Interviewer: The target is the DnaA regulatory inactivator Hda: MNQLGLPLALNTKMLWRNFSGDKNQQIIEFLANLFGQPSASVVYVYGGKSSGKTHLLQGCAFEALERSPRVVYLDFAQEMPDGILNGLEDNDWICIDNVNRLDENQQQELFDLYNRAAHTSVKLIVSGSVLPSELTLLKDLKTRLSLATIFCLESPDDKSKKDIIQQQMNERNLKIDRKIYDYLFKYYSRDLTDLLSAIDQLDEASLQQKNNITIPLFKQVLDI

The starting design is an 83-residue minibinder: MRFADLPDEELEARARAAKDWTVEFALAGRKKSARTTWELFKRAVRILRERGYPVDGLEGVVPPDADLTDEDIEEIAREARAA

Here is the predicted structure of the unmutated complex.
Amino acid sequence: MNQLGLPLALNTKMLWRNFSGDKNQQIIEFLANLFGQPSASVVYVYGGKSSGKTHLLQGCAFEALERSPRVVYLDFAQEMPDGILNGLEDNDWICIDNVNRLDENQQQELFDLYNRAAHTSVKLIVSGSVLPSELTLLKDLKTRLSLATIFCLESPDDKSKKDIIQQQMNERNLKIDRKIYDYLFKYYSRDLTDLLSAIDQLDEASLQQKNNITIPLFKQVLDI
Amino acid sequence: MRFADLPDEELEARARAAKDWTVEFALAGRKKSARTTWELFKRAVRILRERGYPVDGLEGVVPPDADLTDEDIEEIAREARAA
């Protein structure tokens, strides 16, 4: 008996309660309604860097885990063991992140999983970088994914990125000057992942500092 | 079934199971898995408290409304080995 067989190592900062963006609430409502449905479903979600695909899928896996232990989340941006997709249709929920990163064998395994899942009650949630037809994958797999329910996540605009950063600073009890937002976007990066990583570095550095993050501290920490 | 849909005794059992898994993952050094099951535990305990159900038997070295730090996970593992 494998009581440690739960495959989930989720990031507890990526729960649905922390998922920002009014534009994306329709997707969350759709996924939440799947929990009550008995039939197999396939959902494909796409969007650019920092659009929230991983947050959405990890939050979905956590919500599913509250209802059932038969939940899988796999991120193919990470190295994965050969054959990890085999036999997954016995689960209740399967989240496949970064389908654009699958190698040829993994693409075949996912195609086979898709076909087996049609005969089950499993929910298969897949993320990728672009529409299925634009992916560089096996033709048969792209055709199957094109038949899924498809959602586009939009990357946050600069205002939304600022709101997300402010929320993250508030959760860390850090104060931020508005000039720092302008400096970050102009001088450092507009990529939300880079910005959040910079905040983590500043959080660690500010243990010795007062309540405020300043541009000189930021330059020192990021070696700009 | 969502935790909010479970009767008190069944939700308490789910909370204990989540806590037991957190201990097992802490013993195994699987920190992310320990945090994942701890989040389930926190949710279950929060709901039980809102219902007025006694949760004293579910409390341990880490308060059930707190996030786990790496040090908390190590302390959970030490206590489990000592038991």

How does it sit?

Designer: Every structure and binding effect here is computed, and nothing is measured. The binder's second helix lies against Hda's loop around L8 to T12 and its helix carrying F62, L65 and E66. Binder L40 rests on those three helical residues, while binder R43 forms salt bridges with Hda E63 and E66.

Interviewer: The first trial is S33D. What does that serine do?

Designer: From helix 2, it hydrogen-bonds to the backbone of Hda L8. Aspartate is predicted to improve binding greatly and enters the baseline. It bonds to the backbone of both L8 and A9 and rests against P7, probably because a carboxylate suits the loop's exposed amides.

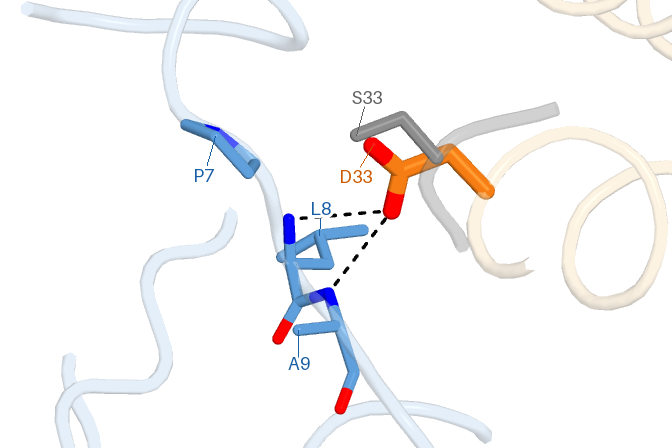
S33D is shown with the old side chain gray, the new one orange, and Hda P7, L8 and A9 blue. The close-ups each come from a single predicted structure, whose polar contacts are dashed; only those that persist from model to model count as bonds in the text.

Interviewer: What about T37Y?

Designer: T37, on helix 2, has no lasting contact with Hda. The mutation is predicted to impair binding severely. No reliable pose emerges, so contacts cannot explain it, though the ring may lack room in this setting.

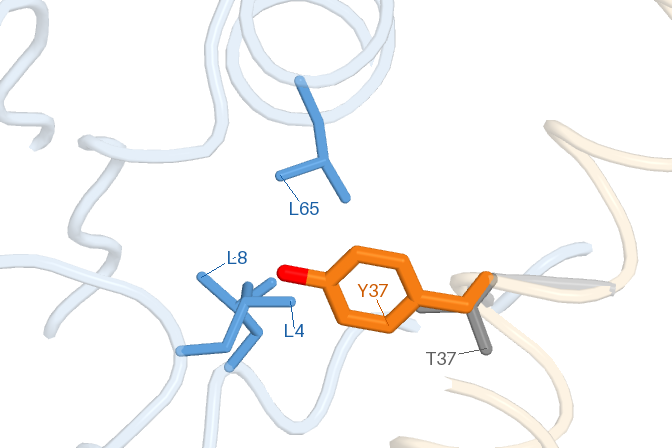
T37Y is overlaid on the earlier pose beside Hda L4, L8 and L65.

Interviewer: And D33W+R35K?

Designer: D33 holds Hda's loop, while nearby R35 grazes Hda T12. Together they are predicted to impair binding greatly, leaving no dependable pose. Losing the aspartate's hydrogen bonds is a plausible cause, but neither mutation is isolated.

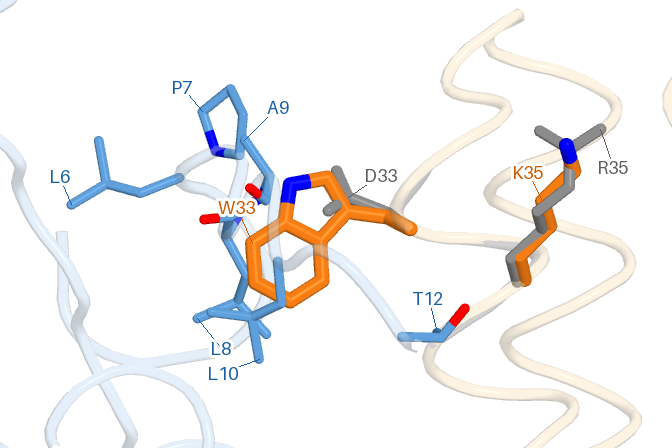
D33W+R35K is overlaid on the earlier pose near Hda L6 through L10 and T12.

Interviewer: What does W21A do?

Designer: W21, on helix 1, leans on Hda L4 and P69. Removing its ring is predicted to improve binding, so A21 joins the baseline. Alanine makes no persistent contact; perhaps shedding bulk lets the rest of the interface settle better.

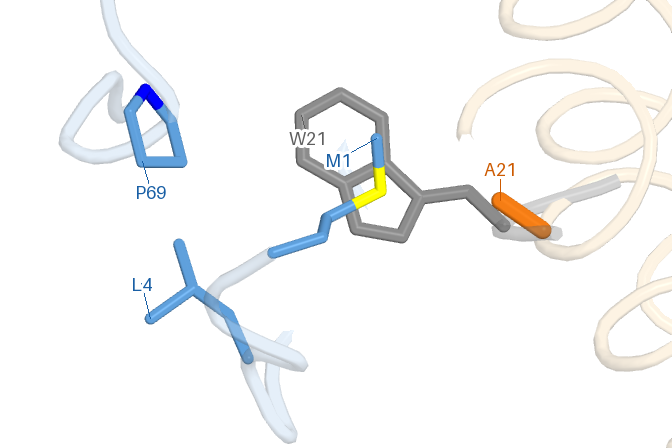
W21A appears with Hda M1, L4 and P69.

Interviewer: How does K32E fare?

Designer: K32, early in helix 2, lies against Hda A9. Reversing its charge is predicted to impair binding. Glutamate only brushes Hda L10 and N11, so the lost packing on A9 may contribute.

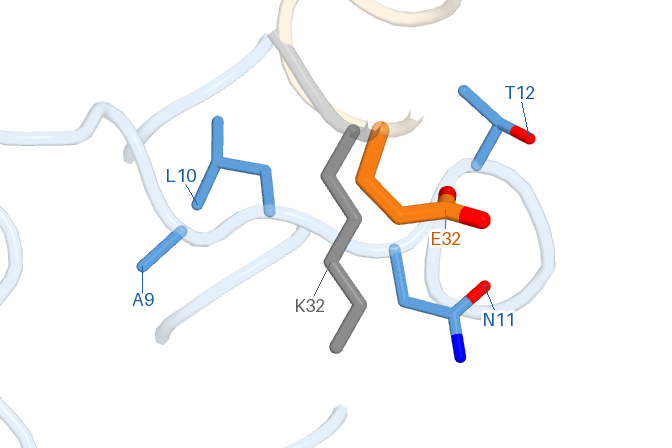
K32E is drawn beside Hda A9 through T12.

Interviewer: And K32Y, at the same spot?

Designer: Trading the lysine on Hda A9 for tyrosine is predicted to impair binding. The ring still meets A9, so the contacts leave this result unexplained.

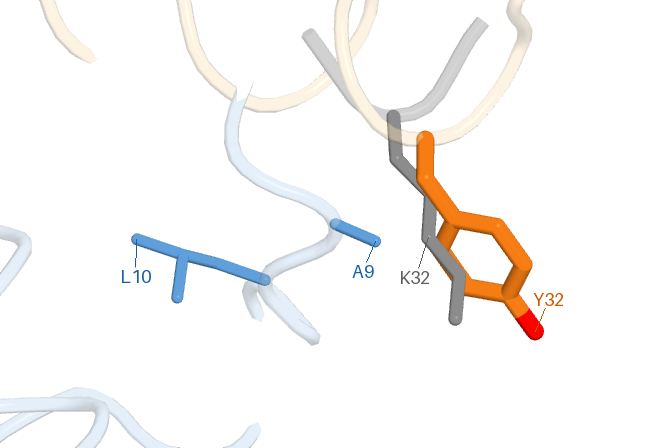
K32Y is shown with Hda A9 and L10.

Interviewer: What happens with A18I+T36L?

Designer: A18, on helix 1, has no regular partner, and T36, on helix 2, touches Hda F62. The pair is predicted to impair binding sharply. I18 skims Hda M1, and L36 reaches Hda L8, L10, F62 and L65, but binder R30, K32 and D33 each lose a loop contact. Leucine may wedge the loop away, although I18 could share the blame.

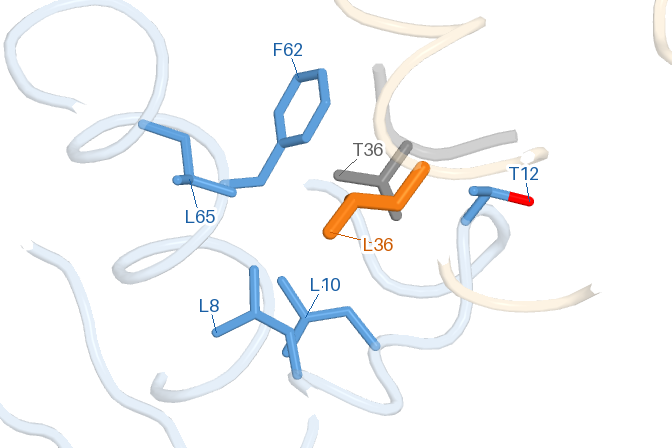
T36L sits among Hda L8, L10, T12, F62 and L65.

Interviewer: What about K32W?

Designer: This again replaces the lysine resting on Hda A9, and it is predicted to impair binding. Tryptophan spreads across A9, L10 and N11, while binder D33 loses touch with Hda P7. The extra surface may come at its neighbor's expense.

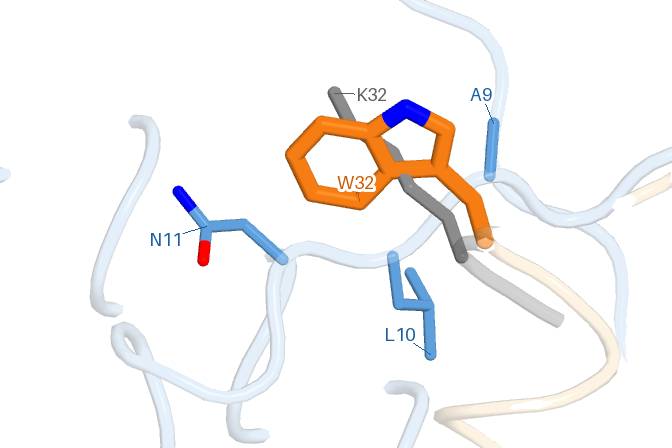
K32W appears beside Hda A9, L10 and N11.

Interviewer: How does F25H+T37Y compare?

Designer: In the baseline, neither F25 on helix 1 nor T37 consistently touches Hda. The combination is predicted to improve binding, and both mutations carry forward. Y37 settles on Hda L65, binder E39 gains Hda L15, and H25 finds no stable partner. Since T37Y alone fares badly in the earlier setting, H25, A21 or both may help accommodate the ring.

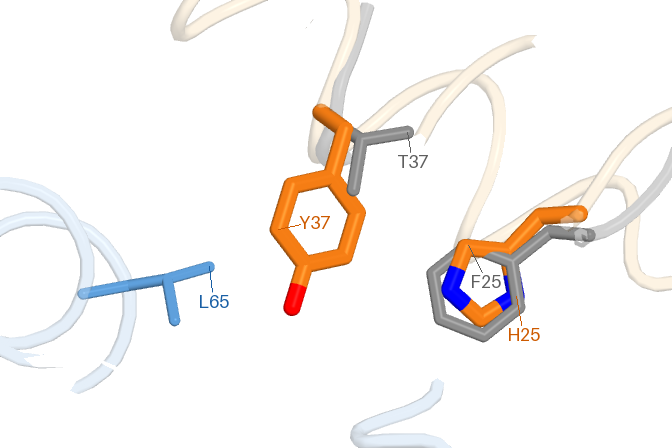
F25H+T37Y is drawn with Hda L65.

Interviewer: And R2F+D33L?

Designer: R2, in the binder's opening loop, lies against Hda R67 despite their like charges, and D33 bonds to Hda's loop backbone. These mutations are predicted to impair binding heavily, and the binder's placement becomes uncertain. Leucine's side chain cannot make those bonds, which may matter, but R2F could also contribute.

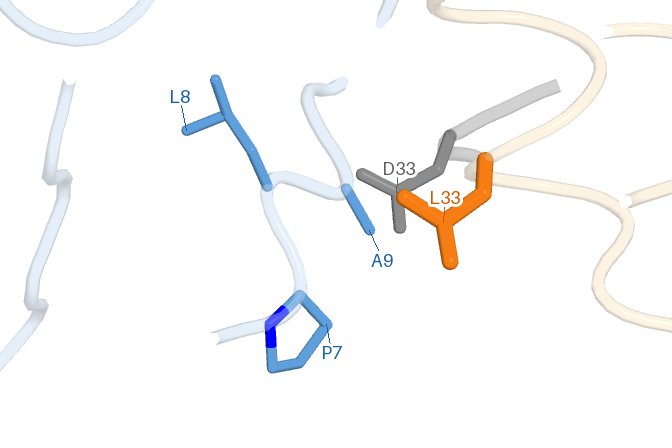
D33L is shown near Hda P7, L8 and A9.

Interviewer: What comes of D33V+L40M?

Designer: D33 grips Hda P7 through A9, and L40 covers Hda F62, L65 and E66. Changing both is predicted to impair binding. Valine touches the loop without hydrogen bonds, and methionine keeps L65 and E66 but misses F62. Either loss could be responsible.

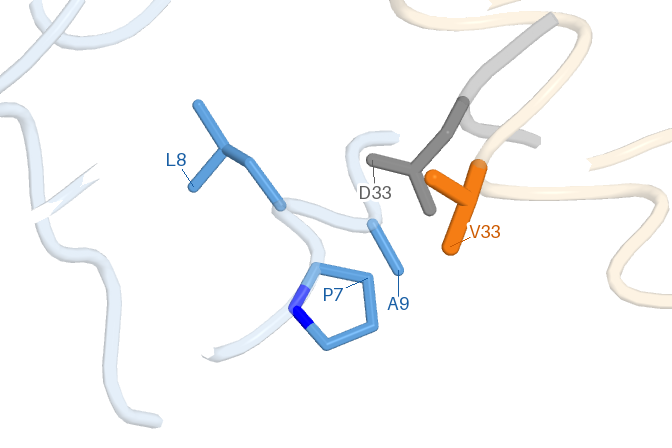
D33V appears with Hda P7, L8 and A9.

Interviewer: What about K42W?

Designer: K42, on helix 2, sits near the similarly positive Hda R17. Tryptophan there is predicted to impair binding. It finds no lasting partner, binder R43 now lies near R17, and binder E39 loses Hda T12. The repulsion may simply have moved.

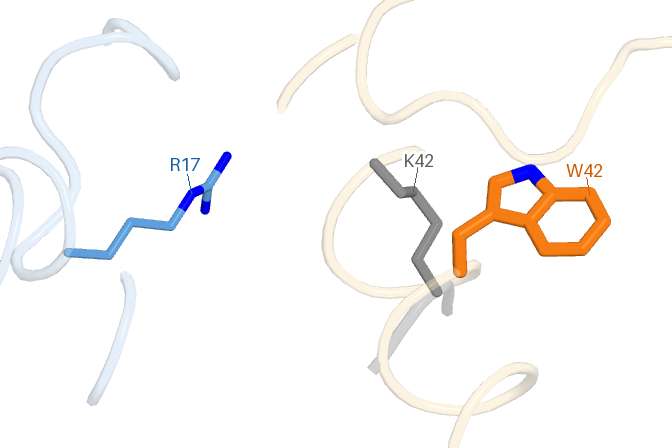
K42W is drawn beside Hda R17.

Interviewer: And T36A+Y37W?

Designer: T36 rests on Hda F62, and Y37 on Hda L65. This trial is predicted to impair binding greatly. Alanine only grazes Hda L10, T12 and F62, tryptophan retains L65, and binder E39 loses Hda L15. Too little bulk at 36, too much at 37, or both could explain it.

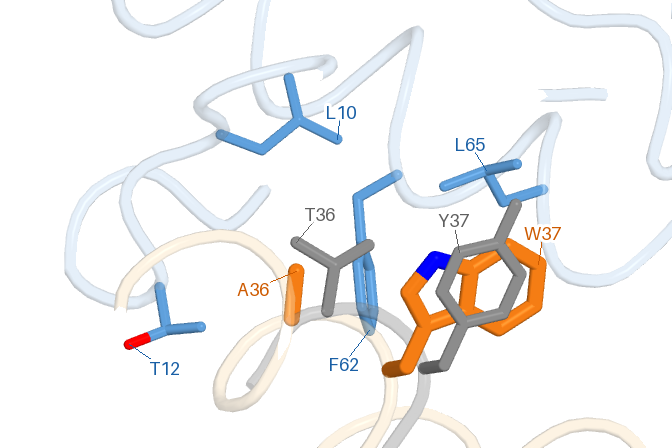
T36A+Y37W is shown with Hda L10, T12, F62 and L65.

Interviewer: What does M1K do?

Designer: The binder's first residue just brushes Hda E66 and R67. Predicted binding is essentially unchanged, so the baseline keeps methionine. Lysine touches the same residues just as lightly, suggesting this tip contributes little.

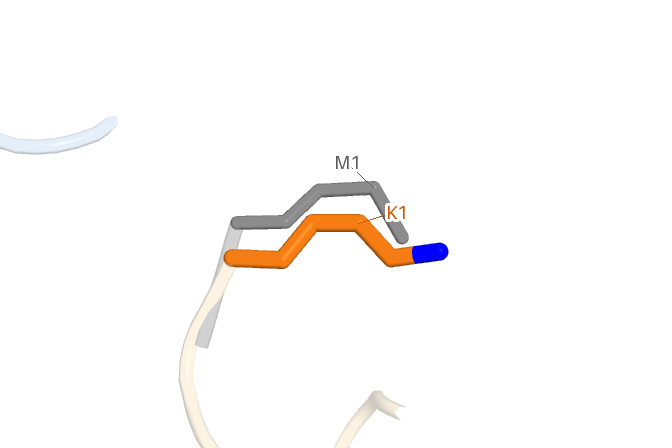
M1K is shown with no Hda residue close enough to draw.

Interviewer: How about R43N?

Designer: R43, on helix 2, pairs with Hda's acidic E63 and E66. Asparagine is predicted to impair binding. It manages a hydrogen bond to E66, but the salt bridges vanish and binder L40 slips off Hda F62. This patch probably favors both reach and positive charge.

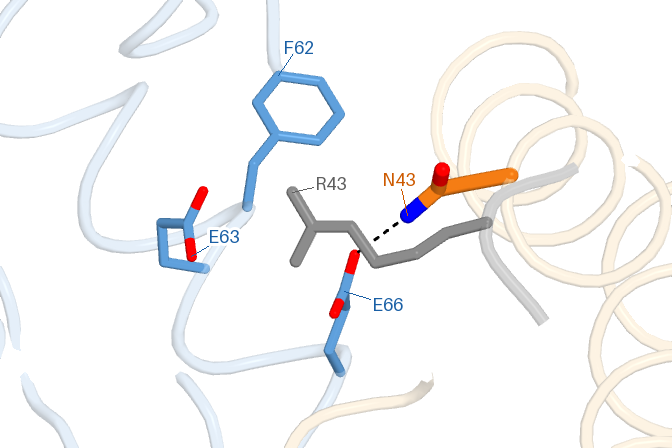
R43N appears beside Hda F62, E63 and E66.

Interviewer: And K32V+D33I?

Designer: K32 touches Hda A9, and D33 bonds to the backbone of L8 and A9. The double mutation is predicted to impair binding severely. Valine still meets A9, and isoleucine meets P7 and A9, but the aspartate's hydrogen bonds are gone. Adjacent branched, nonpolar side chains may fit this loop poorly.

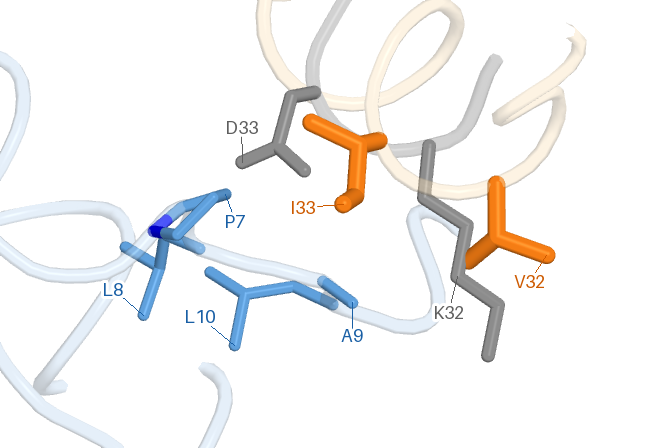
K32V+D33I is drawn with Hda P7 through L10.

Interviewer: What does K32I do alone?

Designer: It replaces the lysine against Hda A9 while sparing D33, and is predicted to impair binding greatly. Isoleucine keeps A9, binder T36 gains Hda L10, and binder E39 loses Hda L15. Branching near the backbone may shift the helix, though the contacts hardly explain so large an effect.

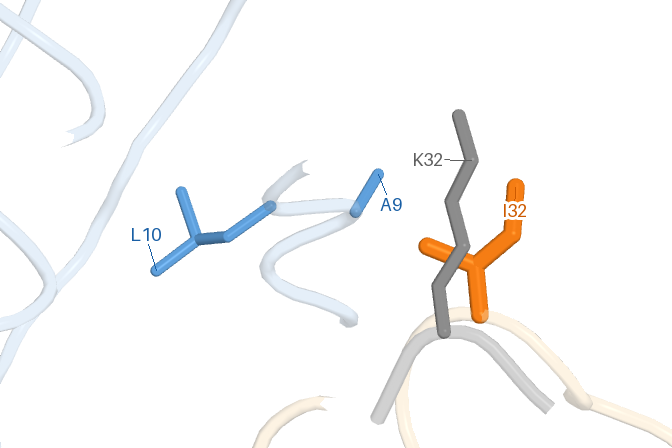
K32I is shown beside Hda A9 and L10.

Interviewer: What about D33E+E39V?

Designer: D33 bonds to Hda's loop, while E39, on helix 2, touches Hda T12, L15 and F62 and forms a salt bridge with R17. The pair is predicted to impair binding. E33 touches P7 and A9 without the backbone bonds, and V39 keeps only T12 and F62. Excess length at 33 or the missing salt bridge could each be the cause.

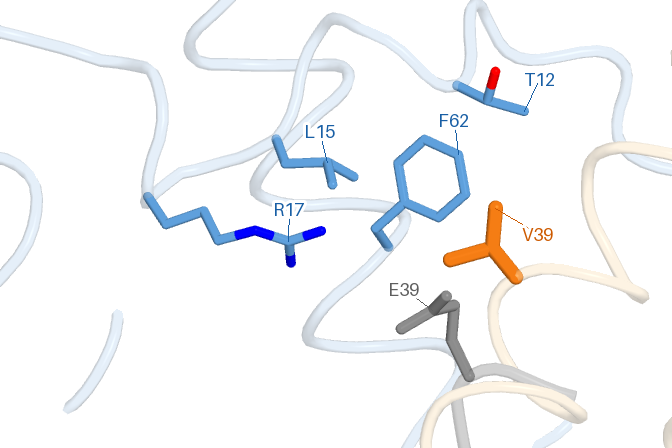
E39V appears with Hda T12, L15, R17 and F62.

Interviewer: Which design ranks best overall?

Designer: The one carrying W21A+F25H+S33D+T37Y, predicted to bind far better than the start and modelled in a confident pose: MRFADLPDEELEARARAAKDATVEHALAGRKKDARTYWELFKRAVRILRERGYPVDGLEGVVPPDADLTDEDIEEIAREARAA

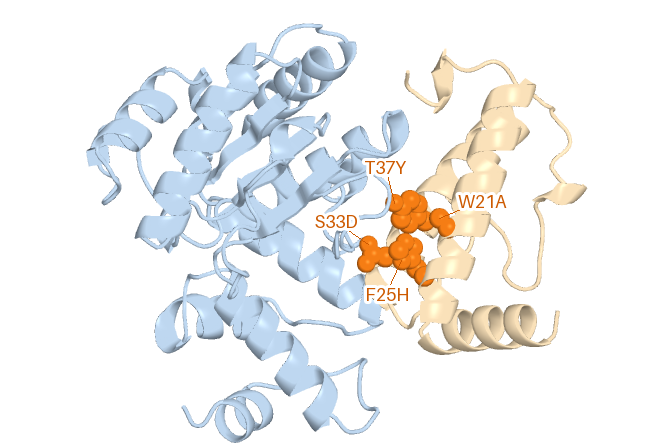
The whole final complex shows Hda in pale blue, the binder in pale orange, and side chains that differ from the start as orange spheres.

Interviewer: So what does Hda want from a binder?

Designer: The predictions favor a helix that spans Hda's loop and its F62 to E66 patch. On the loop side, they favor aspartate at binder position 33, short and able to accept backbone hydrogen bonds, with R30 against Hda P7. At 32, slender, flexible lysine outranks the acidic, aromatic and branched alternatives tried.

In the middle, they favor modest threonine at 36 against Hda F62 and leucine at 40 across F62, L65 and E66. Tyrosine at 37 covers Hda L65, but comes out ahead only in the design that also has A21 and H25. Around this core, they favor complementary charges, with binder E39 facing Hda R17 and binder R43 facing Hda E63 and E66. Binder F3 and R14 add hydrogen bonds to E66.

They argue against a short, neutral residue at 43, against trading the loop's hydrogen bonds for nonpolar contact, and against bulk that touches more of Hda while loosening its neighbors' hold.